The site on this FAS1-like dehydratase domain-containing protein poses a mixed chemical problem. Its largely helical surface sets aromatic and aliphatic side chains among acidic and basic ones, so a binder has to cover greasy groups without stranding the charges beside them.

Target sequence: MEVQQLNGQELPTGEISVERWKAFLWADATRNDEDAYRYEERAAELGEDGQLVPPTLCQHVAFEATGGIEATLGQVSDDWKSGAALGQLRVEFHAPMHVDEPYRVTGEIANIEQKDGSQGKLTIITYAYEVTTTDDEPVYDLEADLILMDT

Starting binder sequence: NNEDNKKEVIKIFKEIIKLLKELKKAVKNGGDPKEVERLYEEMQKNAERFIIVVRKNGDDDDDKDEIMKFAIIQILDEAQKLVKKYKKKNQ

This is the structural model for those sequences.
Amino acid sequence: MEVQQLNGQELPTGEISVERWKAFLWADATRNDEDAYRYEERAAELGEDGQLVPPTLCQHVAFEATGGIEATLGQVSDDWKSGAALGQLRVEFHAPMHVDEPYRVTGEIANIEQKDGSQGKLTIITYAYEVTTTDDEPVYDLEADLILMDT
Amino acid sequence: NNEDNKKEVIKIFKEIIKLLKELKKAVKNGGDPKEVERLYEEMQKNAERFIIVVRKNGDDDDDKDEIMKFAIIQILDEAQKLVKKYKKKNQ
């Protein structure tokens, strides 16, 4: 399949919530010392109505909500497991995310670029995501570059 | 005390793996949804306890603890997907 034909293709729309354990463990694994990502009580001290979700989960949340790696990469490459890497992430936050709250995610393939790299040809696929509350209030916008290495 | 904490870390990690195996079996055998939820919740509690015990070891730990943190995240992601699929199947 010609990869350029996928440009503009919509991903499955999804709904997702982040559970407490994921925010907790992600904050700890990424050495984030803000305990509002671990404990609701600390988040309340900061004026938040619920435990916060680390911003560093933004790509994981958007990716999982829109069908995960199989839905996004399976259409682009038959061998994504051996030659795919995450590139640049570009995110704009409008509001914080809270644990156990539902969010709506839409996404699309926004751009496909092919380049000559040091290790052969690279295909750079840009996924664009929109994350909102279920009432369509904006939470964040994300572009994520995925790099396929095909030599 | 650091030796006791290191033994406890490994014990908790093994318990999380055991709970995943029990969860997989419960899902495969069409087990009680309440038991599936209990196993998932127990995994979450053990994962948080793992982090608390690891923190008592201080900063002179090795790369093994870091690897286990990411492994636990992956294990719980697998468990979460199983539980979500099971709930959907039983709606």

All structures and binding effects described here were computed, and none was measured. The 91-residue minibinder faced the target with its second and third helices. A script chose each round's mutations and applied them to the working design, the best one so far.

## Round 1

With Q44T/E48R, the modelled interface deteriorated sharply, and no reliable pose emerged. On helix 2, Q44 had lain against target W21, while E48 formed a salt bridge with target R20 and touched F24. Putting an arginine opposite an arginine plausibly turned attraction into repulsion, although the shorter threonine may also have contributed.

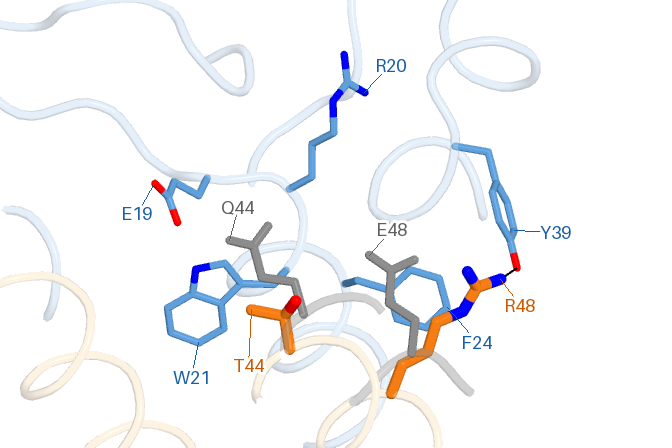
Q44T/E48R near target R20, W21 and F24, with old side chains gray, new ones orange and target residues blue. In every panel, a dashed line is a polar contact in that particular model; the discussion ignores those that don't recur across predictions.

## Round 2

R55Q/L76K made the modelled interface deteriorate severely. R55, on helix 2, had sat near the like-charged target R38, and L76, on helix 3, against target W21. The variant's placement was uncertain, but the cost of burying a charged lysine beside tryptophan may have outweighed any relief from repulsion.

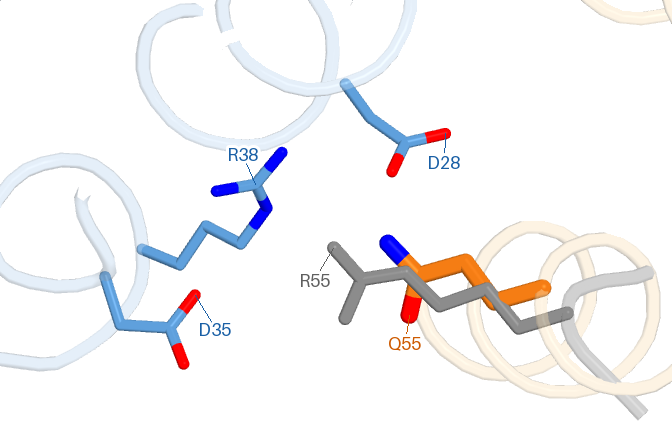
R55Q overlaid on the earlier pose, near target D28, D35 and R38.

## Round 3

Q44E/K69L also brought a large deterioration, leaving the model without a dependable arrangement. K69, on helix 3, had paired with target D28 and rested on A29. Leucine cannot make that salt bridge, and glutamate at 44 added a charge where glutamine had met target W21. Either could have been responsible.

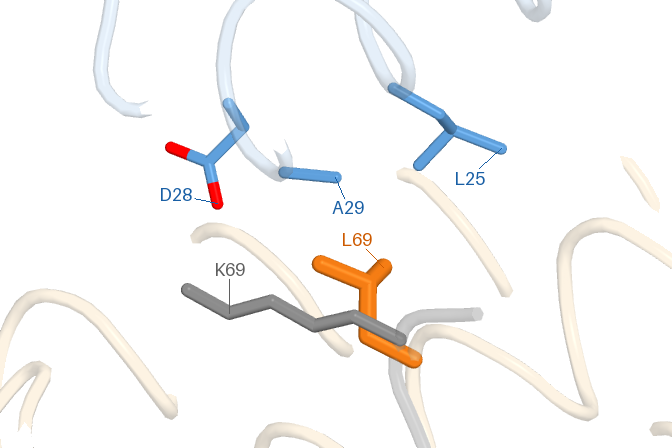
K69L overlaid on the earlier pose, near target L25, D28 and A29.

## Round 4

After A47E/D77I, the modelled interface deteriorated heavily and the binder could not be placed with confidence. The small A47 of helix 2 had fitted against target L25, probably a poor setting for a longer, charged side chain. On helix 3, isoleucine removed the carboxylate that had paired with target K22.

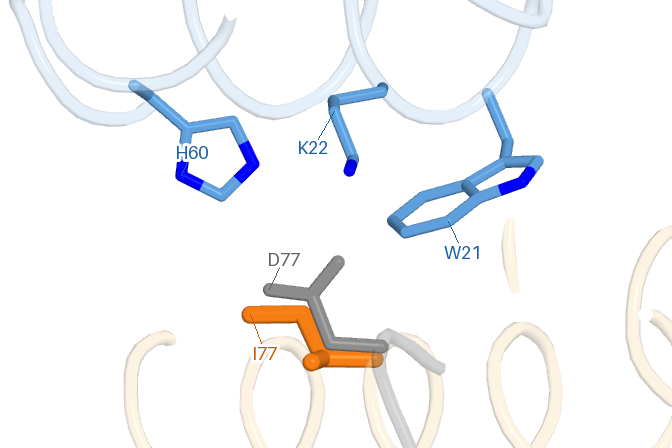
D77I overlaid on the earlier pose, near target W21, K22 and H60.

## Round 5

The modelled interface deteriorated with R55M/F70L/L76V. M55 left the like-charge encounter behind and lay against target F24 and Y39, while the smaller L70 and V76 on helix 3 still reached target A29 and W21, respectively. The binder shifted, bringing A47 and I51 onto target W21 and F50 onto L25, but Y40 lost its hydrogen bonds to target E19 and W21. The added nonpolar contacts apparently did not make up for the other changes.

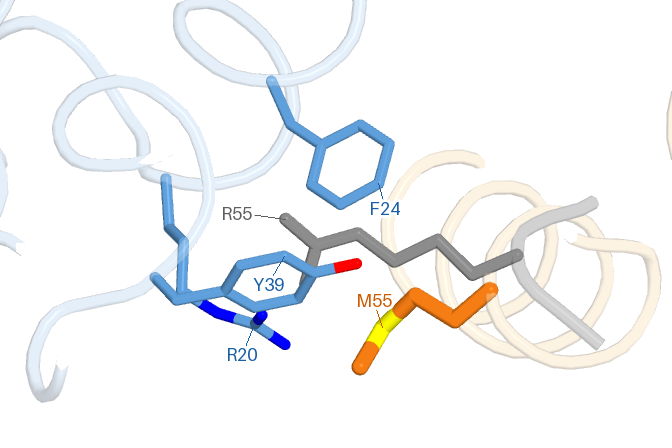
R55M near target R20, F24 and Y39, with the old binder overlaid on the new pose.

## Round 6

Y40R/Q44Y/I51N caused a steep deterioration in the modelled interface, with no trustworthy pose. All three lay on helix 2. Y40 had hydrogen-bonded to target E19 and W21, Q44 had touched W21, and I51 had spanned target F24, L25 and D28. Polar asparagine seemed ill suited to that mostly greasy patch, though its effect was not separable from the others.

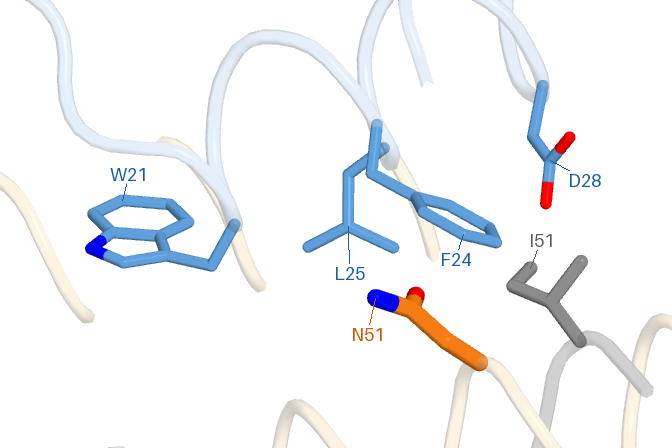
I51N among target W21, F24, L25 and D28.

## Round 7

When A47Y/I73F was introduced, the modelled interface deteriorated greatly. A47 and I73 had approached target L25 from helices 2 and 3. The replacements were both much bulkier, so crowding was a reasonable explanation, but the predicted pose was too doubtful to confirm it.

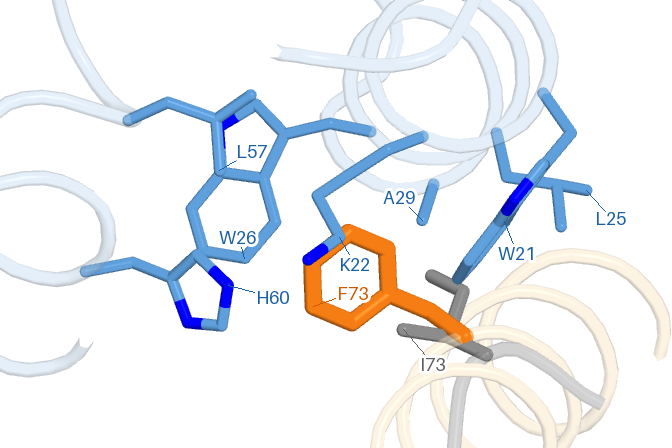
I73F near target W21, K22, L25, W26 and A29.

## Round 8

R55Q/I73L/K81R led to another large deterioration, and the model settled on no convincing pose. Arginine kept the charge with which K81, on helix 3, had paired with target E64. Leucine kept the size of I73 but moved its branch point, perhaps spoiling the fit against target L25. R55Q had also featured in round 2, so it remained a suspect.

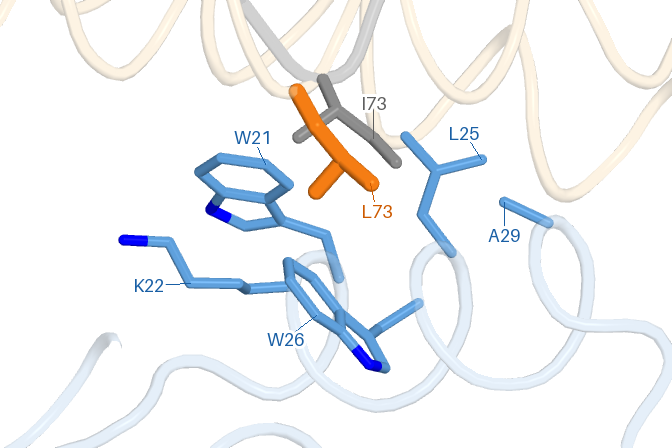
I73L near target K22, L25, W26 and A29.

## Round 9

E48Q/I51V left the modelled interface essentially unchanged. Q48 gave up the salt bridge to target R20 and only grazed that residue and F24. V51 still met target F24 and D28 but fell short of L25. Elsewhere, D77 gained a hydrogen bond to target H60, which may have offset these losses. The R20 salt bridge was thus dispensable here, but with no net gain the starting binder remained the working design.

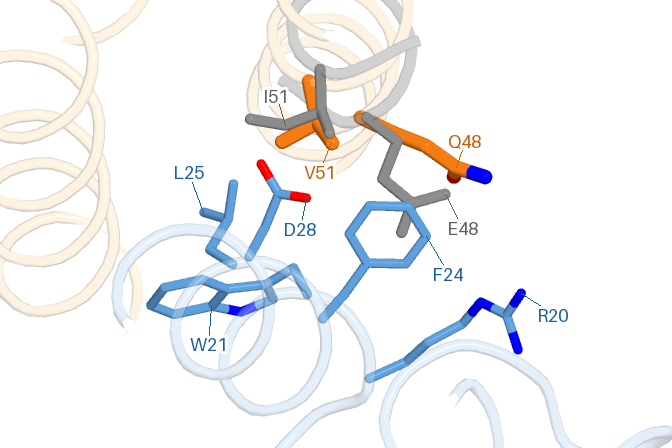
E48Q/I51V near target R20, F24, L25 and D28.

## Round 10

With E48D/F70Q, the modelled interface deteriorated drastically and its geometry became uncertain. Aspartate offered less reach toward target R20, and glutamine replaced the ring that had rested on target A29. Since round 9 had tolerated losing the R20 salt bridge, the polar substitution at 70 looked the likelier cause.

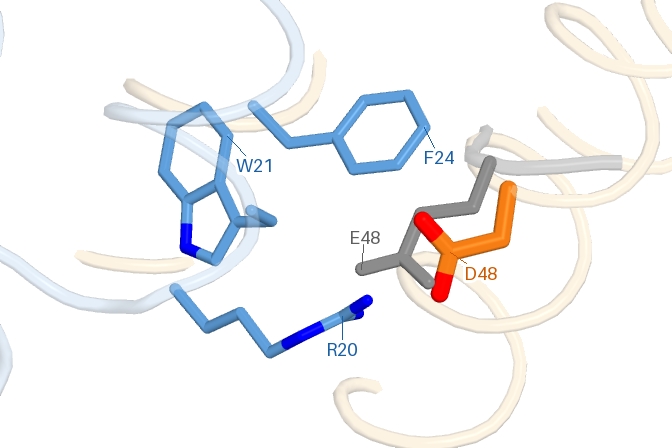
E48D overlaid on the earlier pose, near target R20, W21 and F24.

## Round 11

E66K/K81R improved the modelled interface and gave a new working design. On helix 3, E66 had only brushed target A29 and R31, whereas K66 settled against A29, presumably through its hydrocarbon stem. R81 preserved the salt bridge to target E64, so K81R alone was unlikely to explain round 8.

The binder shifted, with A47 and I51 gaining target W21 and F50 gaining L25. Y40 lost its packing against target E19 and its hydrogen bond to W21, and Q44 came off W21. Round 5 had shown a similar exchange with the opposite outcome, so these contacts alone did not explain the gain.

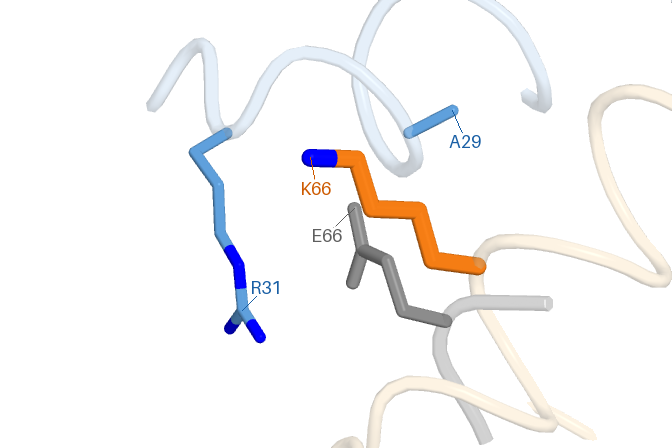
E66K beside target A29 and R31.

## Round 12

The modelled interface improved with D60V/Q74F, and both mutations were kept. Q74, on helix 3, had lacked a steady partner, but F74 lay against target H60, where a flat ring could cover the histidine's surface. Binder position 60, in a loop, made no lasting target contact before or after. F74 was therefore the more apparent contributor, though it was not tested alone.

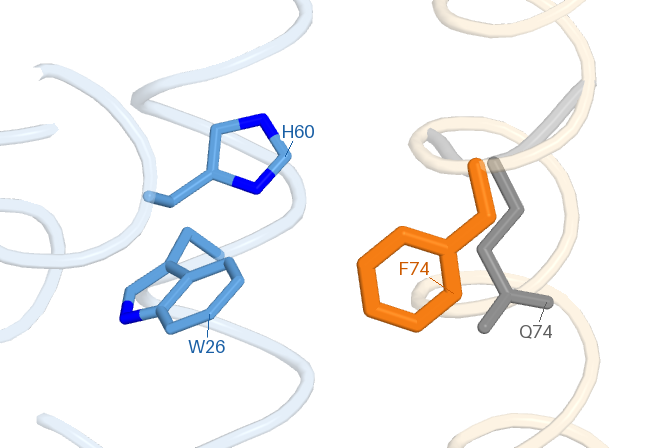
Q74F near target W26 and H60.

## Round 13

F50M/L76V made the modelled interface deteriorate. M50, on helix 2, still touched target L25, and V76 still touched target W21. Around them, V54 gained target F24 and I73 gained W21, while E48 lost W21 and I51 lost L25. Keeping the same partners did not guarantee the same fit: a flexible methionine and a shorter valine may have filled the space less well.

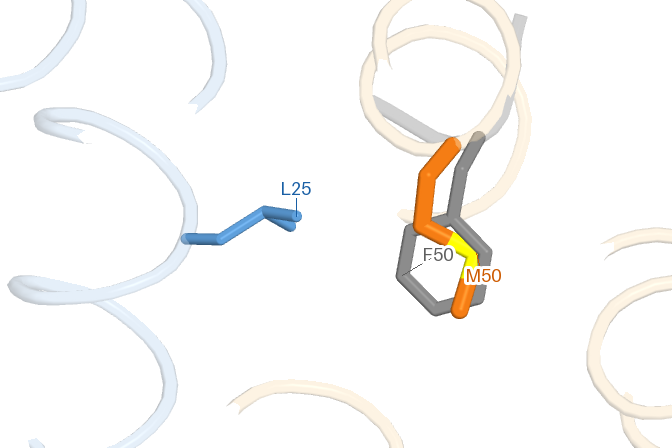
F50M beside target L25.

## Round 14

Under R55V/R81N, the modelled interface deteriorated. V55 sat against target F24, which R55 had scarcely reached, while E48 lost contact with target W21. N81 held target E64 by a hydrogen bond instead of a salt bridge. Giving up that charge pair may have cost more than the new packing returned.

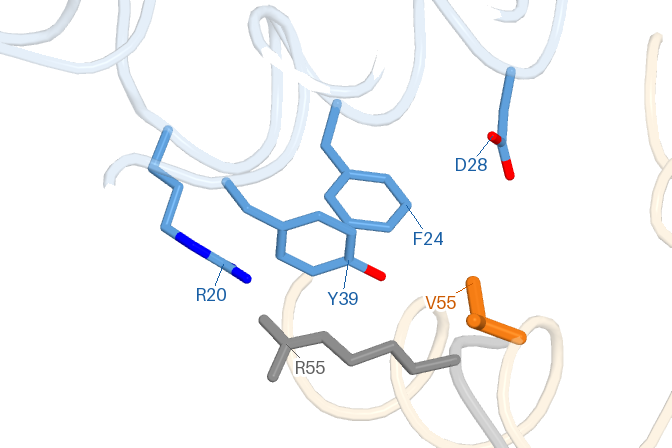
R55V near target R20, F24, D28 and Y39.

## Round 15

K66I/D77S/E78A improved the modelled interface, and all three helix 3 mutations entered the working design. I66 kept the contact with target A29 using a wholly nonpolar side chain. D77 had paired with target K22 and hydrogen-bonded to H60, but also pressed against the like-charged E64. Neutral S77 hydrogen-bonded to both K22 and H60, plausibly removing the repulsion while satisfying both partners, something the isoleucine of round 4 could not do.

Position 78 had no steady target contact in either form. Elsewhere, Q44 gained a hydrogen bond to target W21, and R81 added packing against target E64.

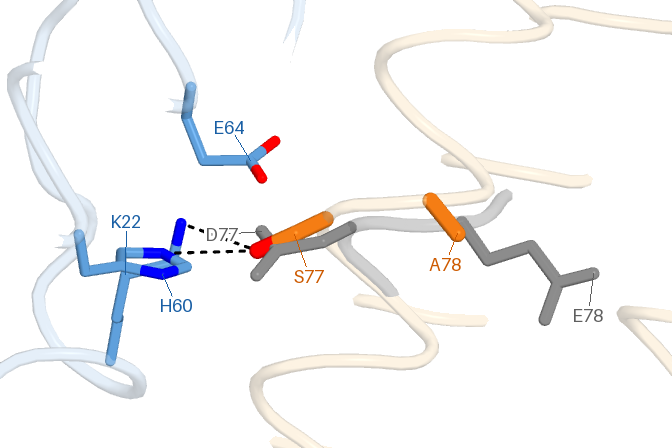
D77S/E78A near target K22, H60 and E64.

## Round 16

Q44F/R81Y produced a large deterioration in the modelled interface. F44 lay against target W21 but could not keep glutamine's hydrogen bond. Y81 abandoned the salt bridge and packing with target E64 for a hydrogen bond to target E70. Both rings found partners, yet the polar interactions they displaced were apparently worth more.

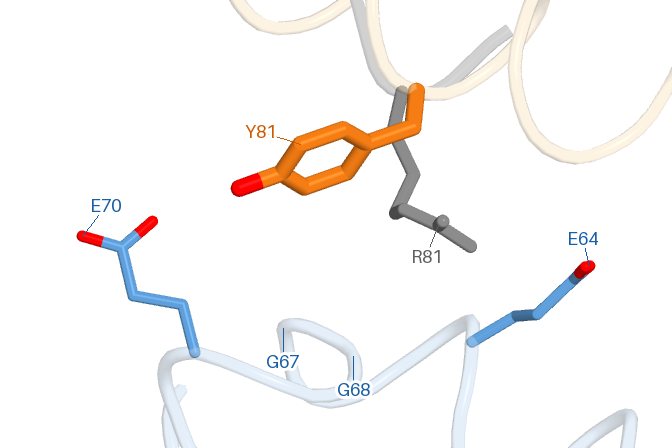
R81Y near target E64, G67, G68 and E70.

## Round 17

With E48D/I51V/F70V, the modelled interface deteriorated. D48 lost the salt bridge to target R20, while V51 kept target F24 and L25 and added W21. Binder F70 had covered target W26, A29 and T30, but valine only skimmed A29. In addition, Q44 lost its hydrogen bond to target W21, R55 moved from target D28 and R38 toward Y39, and binder D61 came near the like-charged D28. Given round 9's tolerance of changes at 48 and 51, losing the ring was a plausible main cause.

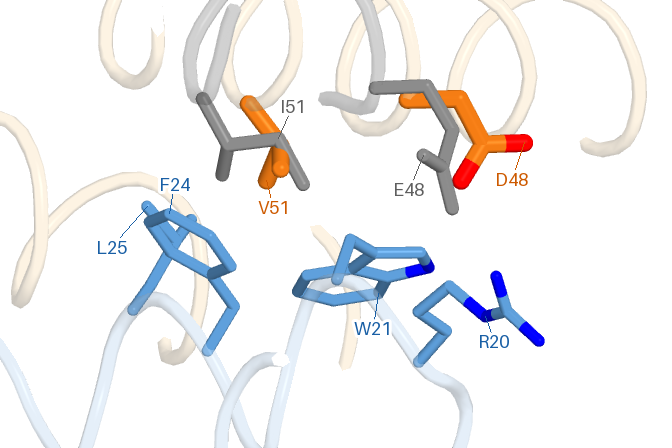
E48D/I51V near target R20, W21, F24 and L25.

## What this target wants

The best design was that of round 15, carrying D60V/E66I/Q74F/D77S/E78A/K81R. Its modelled interface was confidently placed and greatly improved over the start.

Final binder sequence: NNEDNKKEVIKIFKEIIKLLKELKKAVKNGGDPKEVERLYEEMQKNAERFIIVVRKNGDVDDDKDIIMKFAIIFILSAAQRLVKKYKKKNQ

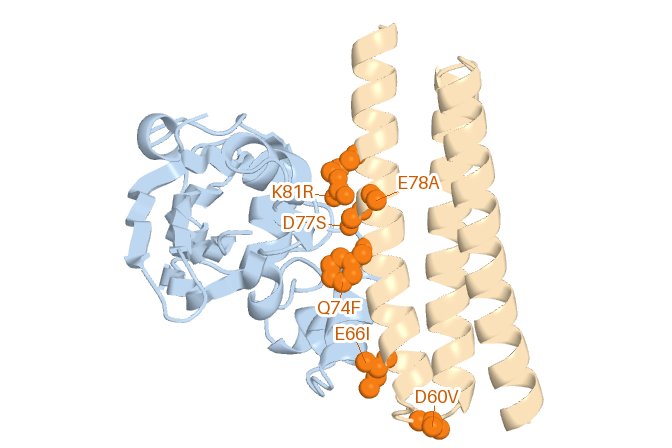
The final complex, with the target pale blue, the binder pale orange and side chains that differ from the start as orange spheres.

Because mutations always came in groups, preferences at single positions were inferred. The predictions favored a closely fitted nonpolar core, with binder A47, F50, I51, I72, I73 and L76 covering target W21, F24 and L25. Beside it, they favored I66 on target A29, a broad ring at 70 across target W26, A29 and T30, and another at 74 against target H60.

Around that core, the predictions favored matched polar groups: Q44 hydrogen-bonding to target W21, a small neutral S77 between target K22 and H60, and positive charges at 69 for target D28 and at 81 for target E64. R55 also paired with D28, and no variant replacing it fared better, despite the nearby target R38. E48 paired with target R20, though a variant with glutamine there held its ground.

The changes to avoid, by these predictions, were bulk at 47, reshaping I73, shrinking 70 or 76, putting polar or charged groups in the core, facing target R20 with a positive charge, and trading away the polar contacts at 44 and 81.